# Mutating an antibody Fv against an ArnR1-like winged helix protein

The target is an ArnR1-like winged helix-turn-helix domain-containing protein from Candidatus Bathyarchaeota archaeon.

Target sequence: MSIEEPIMDAISRILSKLADGLDEDTVSSDNDSSKFIPILLRLGLLEIRRVGGRNVYVTSVRGKVLLEEYGSFKKSFSNIG

Starting Fv, with the heavy chain (HC) and light chain (LC) each numbered sequentially: VH: QVQLQQSDAELVKPGASVKISCKASGYDFTLYVLHWVKQKPEQGLEWIGYIDPDDGSTKYNEKFKGKATLTADKSSSTAYMQLNSLTSEDSAVYFCKMIIGRYWGQGTTLTVSS VL: DIVMTQSQKFMSTSLGNRVSVTCKASQNIDNDVAWFQQKPGQSPKTLIYSASYRRSGVPDRFTGSGSGTDFTLTINNVQSEDLAEYFCQQHFPQPTTFGGGTKLEIK

All structures and binding outcomes here are computed predictions, not measurements.

## Round 1: HC R102T

HC R102, in CDR-H3, only grazes target E68 and S72. Threonine is predicted to be tolerated without a gain, so the baseline keeps arginine. T102 also just brushes E68, while HC L31 picks up target K74. So marginal a contact probably leaves little to lose.

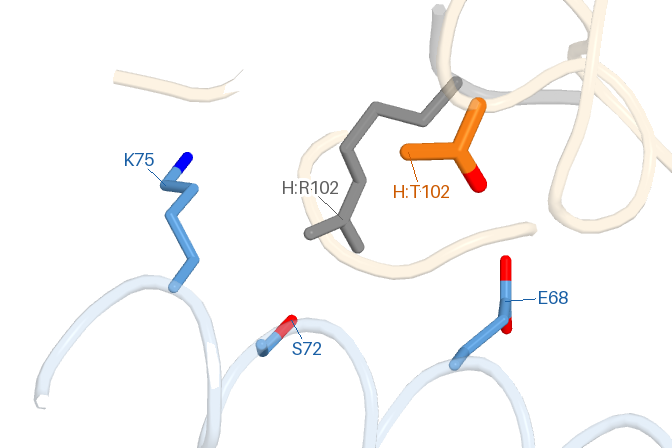
HC R102T near target E68, S72 and K75, with the old side chain gray, the new one orange and target residues blue. In every panel, a dashed line is a polar contact in that particular model; the text goes by what most predictions agree on, which may be fewer bonds.

## Round 2: HC I100W

HC I100, also in CDR-H3, scarcely reaches target L67. The modelled interaction gets stronger with tryptophan, and the mutation joins the baseline.

W100 lies against target A19, K64 and L67, and HC H35 gains a hydrogen bond to target D20. The large ring likely covers nonpolar surface that isoleucine leaves open, outweighing contacts lost by HC Y32, HC Y50 and LC Q94.

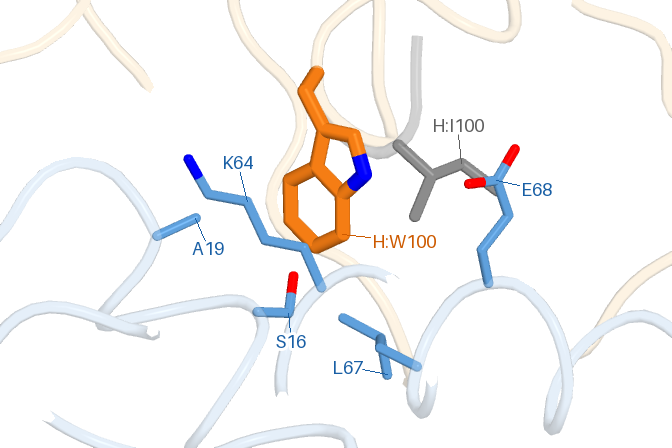
HC I100W near target A19, K64 and L67, with the old binder overlaid on the new pose.

## Round 3: LC F92E

LC F92 in CDR-L3 spreads across target D20, G21, R49, V51, V56 and V58. Glutamate scores below the baseline and is dropped. E92 forms a salt bridge with R49 and still touches V51 and V58, but loses the rest. An ion pair is probably poor compensation for putting a charge on this valine-rich surface.

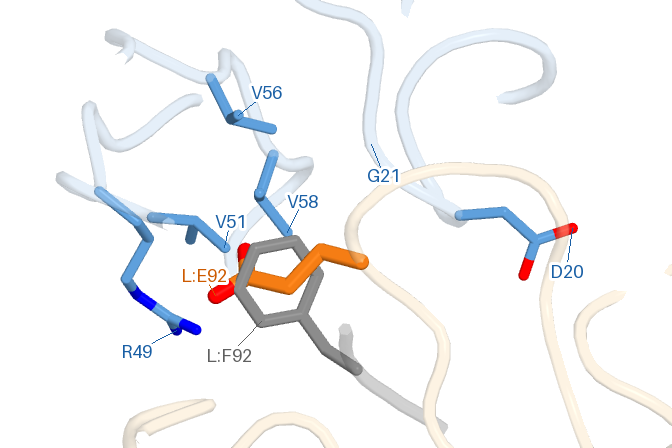
LC F92E with target R49, V51, V56 and V58.

## Round 4: HC V33T

HC V33 in CDR-H1 rests against target S16 and K17, with a backbone hydrogen bond to S16. Threonine scores level with the baseline, so valine stays. T33 keeps the backbone bond and adds another hydrogen bond to S16, while HC H35 loses its bond to target D20. These changes may roughly cancel.

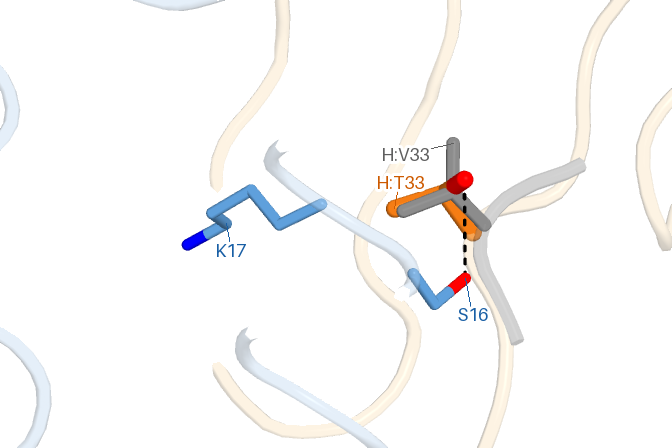
HC V33T beside target S16 and K17.

## Round 5: LC D32N

LC D32 in CDR-L1 makes a salt bridge with target R49. The mutation is expected to hurt binding and is discarded. N32 hardly contacts the arginine. Since the two side chains are nearly the same size, the missing charge is the likely cause.

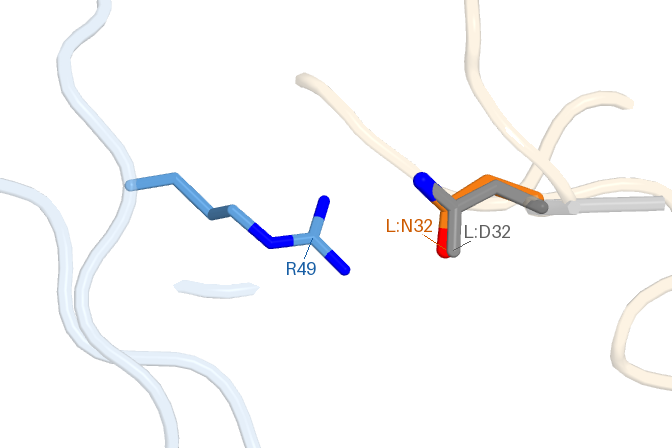
LC D32N beside target R49.

## Round 6: HC T30D

HC T30 in CDR-H1 hydrogen-bonds to target R13 through both backbone and side chain. Aspartate is predicted to be damaging, and threonine is retained. The new residue loses both bonds and only skims R13, although HC L31 and Y32 gain some packing. Hydrogen-bond geometry seems to matter more here than an opposite charge.

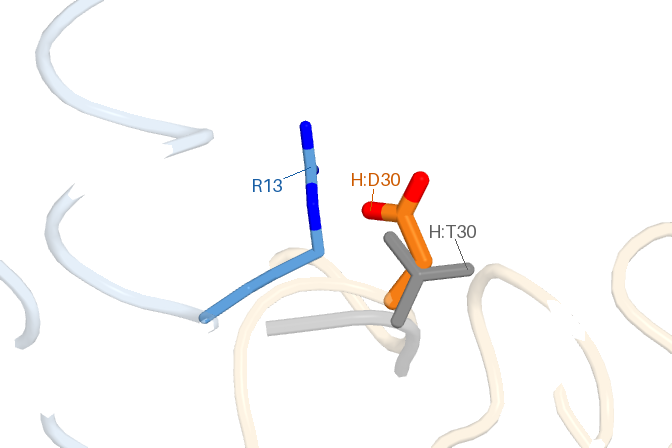
HC T30D beside target R13.

## Round 7: LC Y49E

LC Y49 is a framework residue lying against target K64. With glutamate the modelled interaction gets weaker, so the baseline stands. E49 trades that packing for a salt bridge with K64, and LC D30 gains one with target R49. Lysine has a long nonpolar stem, and covering it may be worth more than pairing with its tip.

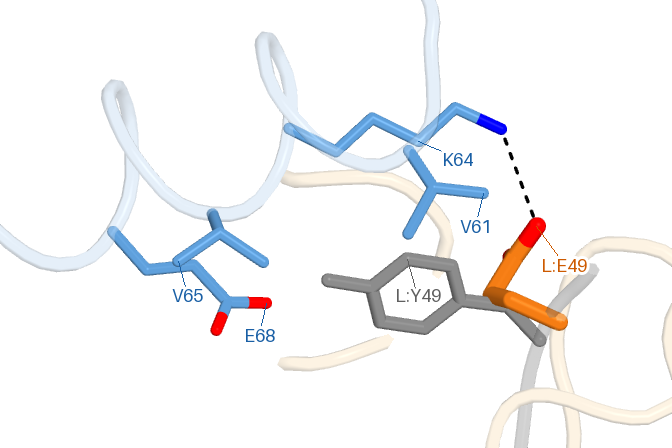
LC Y49E with target V61, K64, V65 and E68.

## Round 8: HC R102K

In the current baseline, HC R102 in CDR-H3 packs against target E68 and forms a salt bridge with it. Lysine leaves predicted binding about unchanged and is not adopted. K102 has no stable target contact, while HC Y32 regains target S16. Together with round 1, this suggests that the position contributes little.

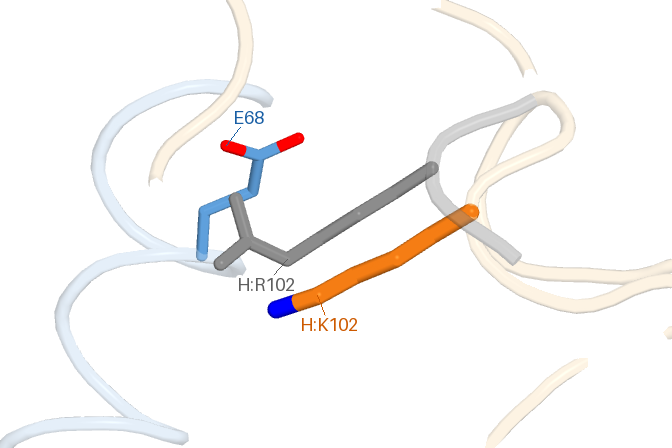
HC R102K near target E68.

## Round 9: LC Y49L

Leucine now replaces the LC framework tyrosine that covers target K64. The variant scores below the baseline, so tyrosine remains. L49 makes no lasting contact with the target, though HC W100 adds one with target S16. Given the glutamate result too, the site probably needs the reach and flat face of the ring.

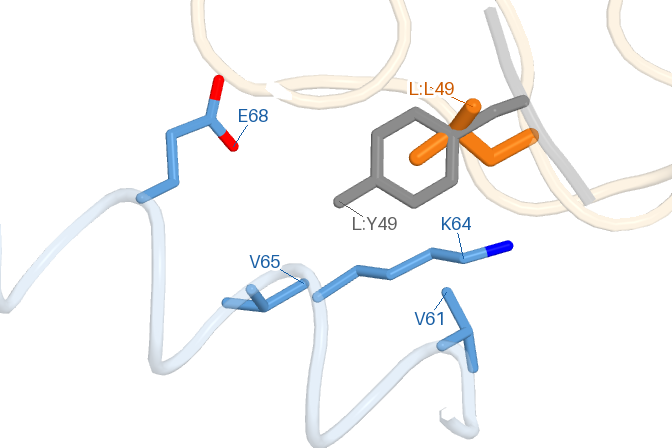
LC Y49L with target V61, K64, V65 and E68.

## Round 10: LC D32S

This mutation shortens and neutralizes the CDR-L1 aspartate paired with target R49. It is predicted to be damaging and is left out. S32 hydrogen-bonds to R49 and LC D30 takes up a salt bridge there, while HC H35 and LC Q94 lose contacts with target D20. Neither new interaction appears to replace a charge at LC position 32.

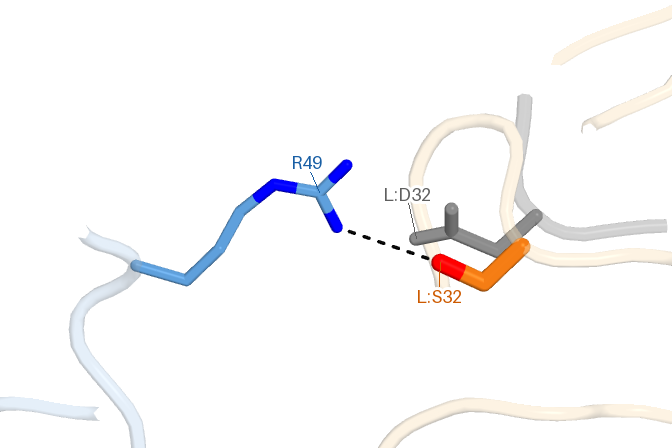
LC D32S beside target R49.

## Round 11: LC P93I

LC P93 in CDR-L3 has no consistent target contact in the baseline. Isoleucine is expected to help, and it is carried forward.

I93 settles against target V51 and V56, plausibly extending the hydrophobic contact beside LC F92. The other chain shifts too: HC D28, L31 and Y32 gain packing with target K74, Y70 and S16 respectively, while HC H35, D55 and S57 lose polar contacts. Some of the benefit may therefore come from a changed overall fit.

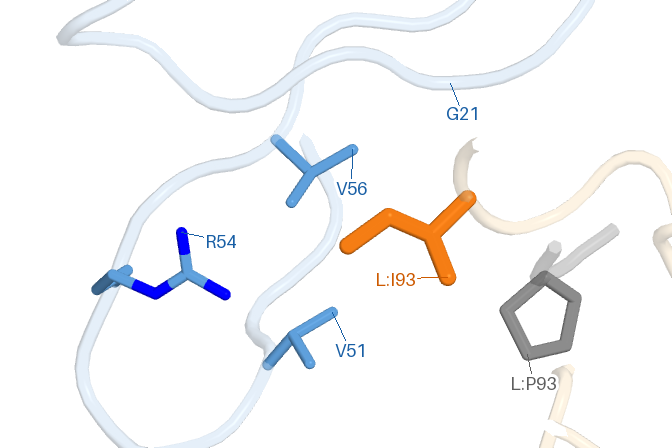
LC P93I with target G21, V51, R54 and V56.

## Round 12: HC I99V

HC I99 in CDR-H3 now leans on target E68. Trimming it to valine weakens the modelled interaction, so isoleucine stays. V99 still touches E68, and HC R102 now packs there too, but HC W100 loses its hydrogen bond to that glutamate. Isoleucine's extra carbon may help keep those neighbors aligned.

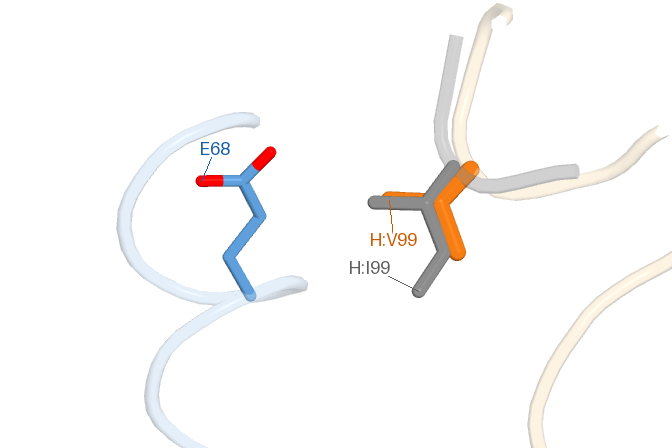
HC I99V beside target E68.

## Round 13: HC S57D

HC S57 in CDR-H2 makes only glancing contact with target K17. Aspartate is predicted to be tolerated, with no advantage, and the baseline is unchanged. D57 forms a salt bridge with K17 but also sits near target D30, so repulsion probably offsets the attraction.

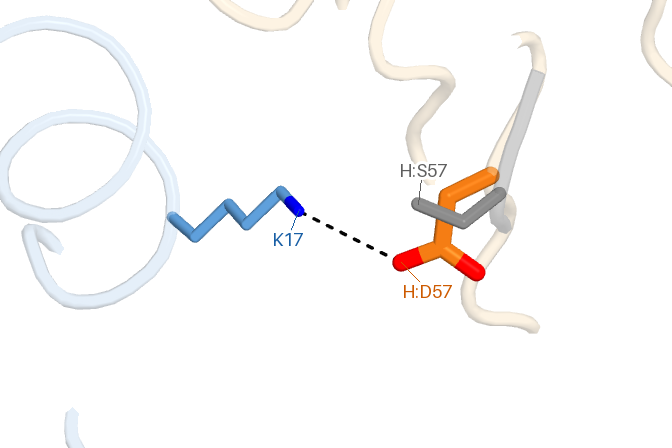
HC S57D beside target K17.

## Round 14: HC Y50L

HC Y50 in CDR-H2 lies along target K17 in this baseline. Leucine is expected to hurt and is not kept. L50 falls out of steady contact, HC K59 picks up target L22, and LC I93 loses target V51. As at LC position 49, leucine seems too short to stand in for a tyrosine against lysine.

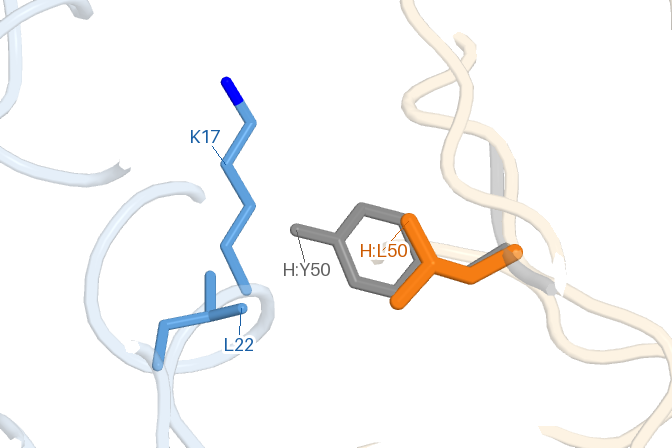
HC Y50L with target K17 and L22.

## Round 15: HC L31D

HC L31 in CDR-H1 sits against target D9 and Y70. Aspartate scores far below the baseline and is rejected.

D31 gains a salt bridge with target K74 and a backbone hydrogen bond with target R13, but loses Y70 and puts a negative charge next to D9. HC D28, Y32 and I99 also lose packing. Repulsion combined with lost hydrophobic contact likely explains the size of the drop.

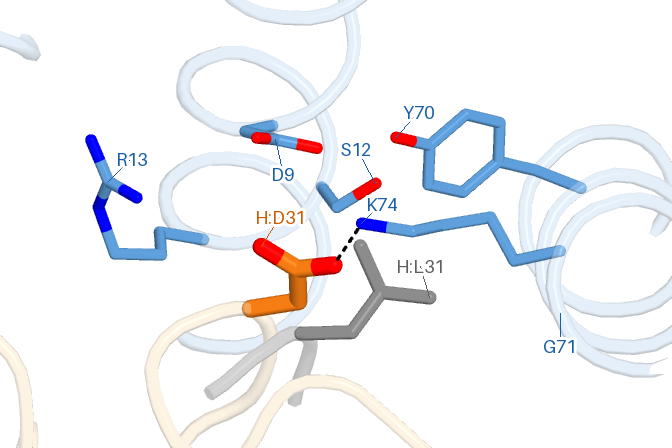
HC L31D with target D9, R13, Y70 and K74.

## Round 16: LC D32E

Glutamate lengthens the CDR-L1 aspartate that pairs with target R49, preserving its charge. The modelled interaction gets weaker, so D32 is retained. E32 bridges target R49 and K64 and touches V58, but also approaches target E47. Hydrogen bonds from LC H91 and Q94 to the target D20–G21 loop are lost or rearranged. Taken with asparagine and serine, this suggests that both charge and length matter.

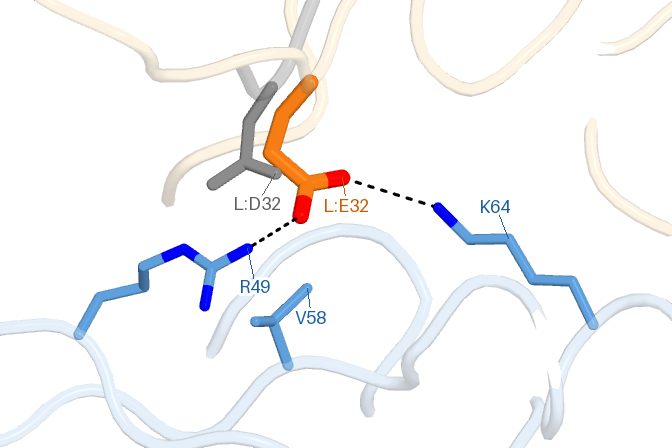
LC D32E with target R49, V58 and K64.

## Round 17: LC D30Y

LC D30 in CDR-L1 currently packs against target R49 and forms a salt bridge with it. Tyrosine is predicted to be advantageous and enters the baseline.

Y30 lies against target R49 and R50 and hydrogen-bonds to the R50 backbone, while LC I93 loses target V51 and V56. Because LC D32 still pairs with R49, a second acid may be worth less than a ring covering more of the strand.

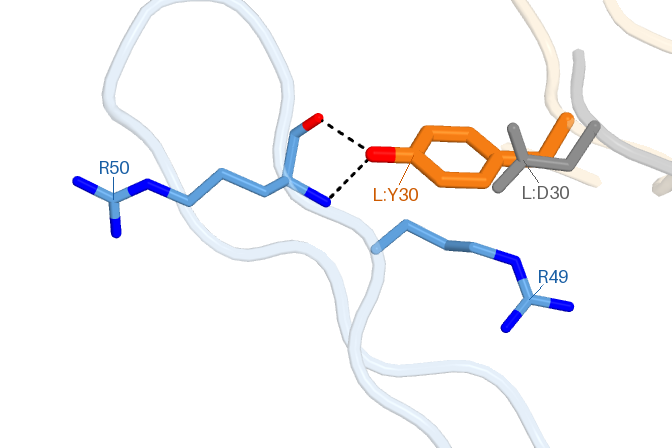
LC D30Y with target R49 and R50.

## The resulting design

The best design is HC I100W + LC P93I + LC D30Y. It scores far above the start in predicted binding, and its interface is modelled with confidence.

Final sequence: VH: QVQLQQSDAELVKPGASVKISCKASGYDFTLYVLHWVKQKPEQGLEWIGYIDPDDGSTKYNEKFKGKATLTADKSSSTAYMQLNSLTSEDSAVYFCKMIWGRYWGQGTTLTVSS VL: DIVMTQSQKFMSTSLGNRVSVTCKASQNIYNDVAWFQQKPGQSPKTLIYSASYRRSGVPDRFTGSGSGTDFTLTINNVQSEDLAEYFCQQHFIQPTTFGGGTKLEIK

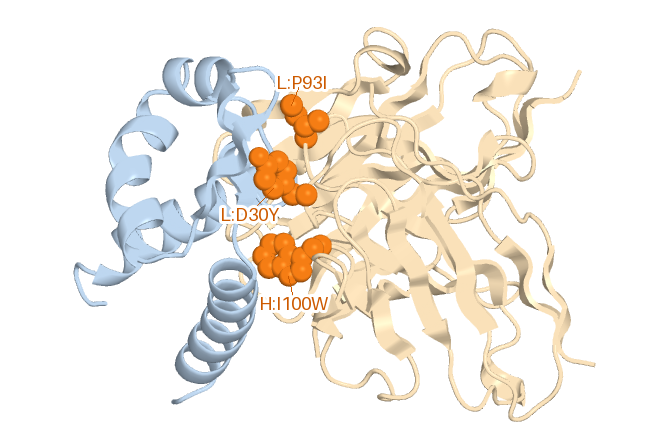
The final complex, with the target pale blue, the binder pale orange and the side chains from HC I100W + LC P93I + LC D30Y as orange spheres.

## What this target wants from a binder

The predictions favor aromatic rings on the target's nonpolar patches and along its long basic side chains. HC W100 covers target A19, K64 and L67, LC F92 and Y30 meet target R49, and LC Y49 and HC Y50 lie against target K64 and K17 respectively. Aliphatic residues are preferred at HC L31, HC I99 and LC I93, although the last has no steady contact in the final model.

Among polar contacts, the models favor a short acid at LC 32 for target R49 and threonine at HC 30 for target R13. HC D52, HC D54 and LC R55 form salt bridges with target K17, R13 and E68 respectively, but no round tests them. HC positions 33, 57 and 102 are predicted to tolerate the substitutions tried.

The predictions argue against shrinking LC Y49 or HC Y50 to leucine and against adding acids near target D9 or E47. They also disfavor trading good packing for a salt bridge: LC F92E, LC Y49E and HC L31D each gain one, and each is expected to bind more weakly.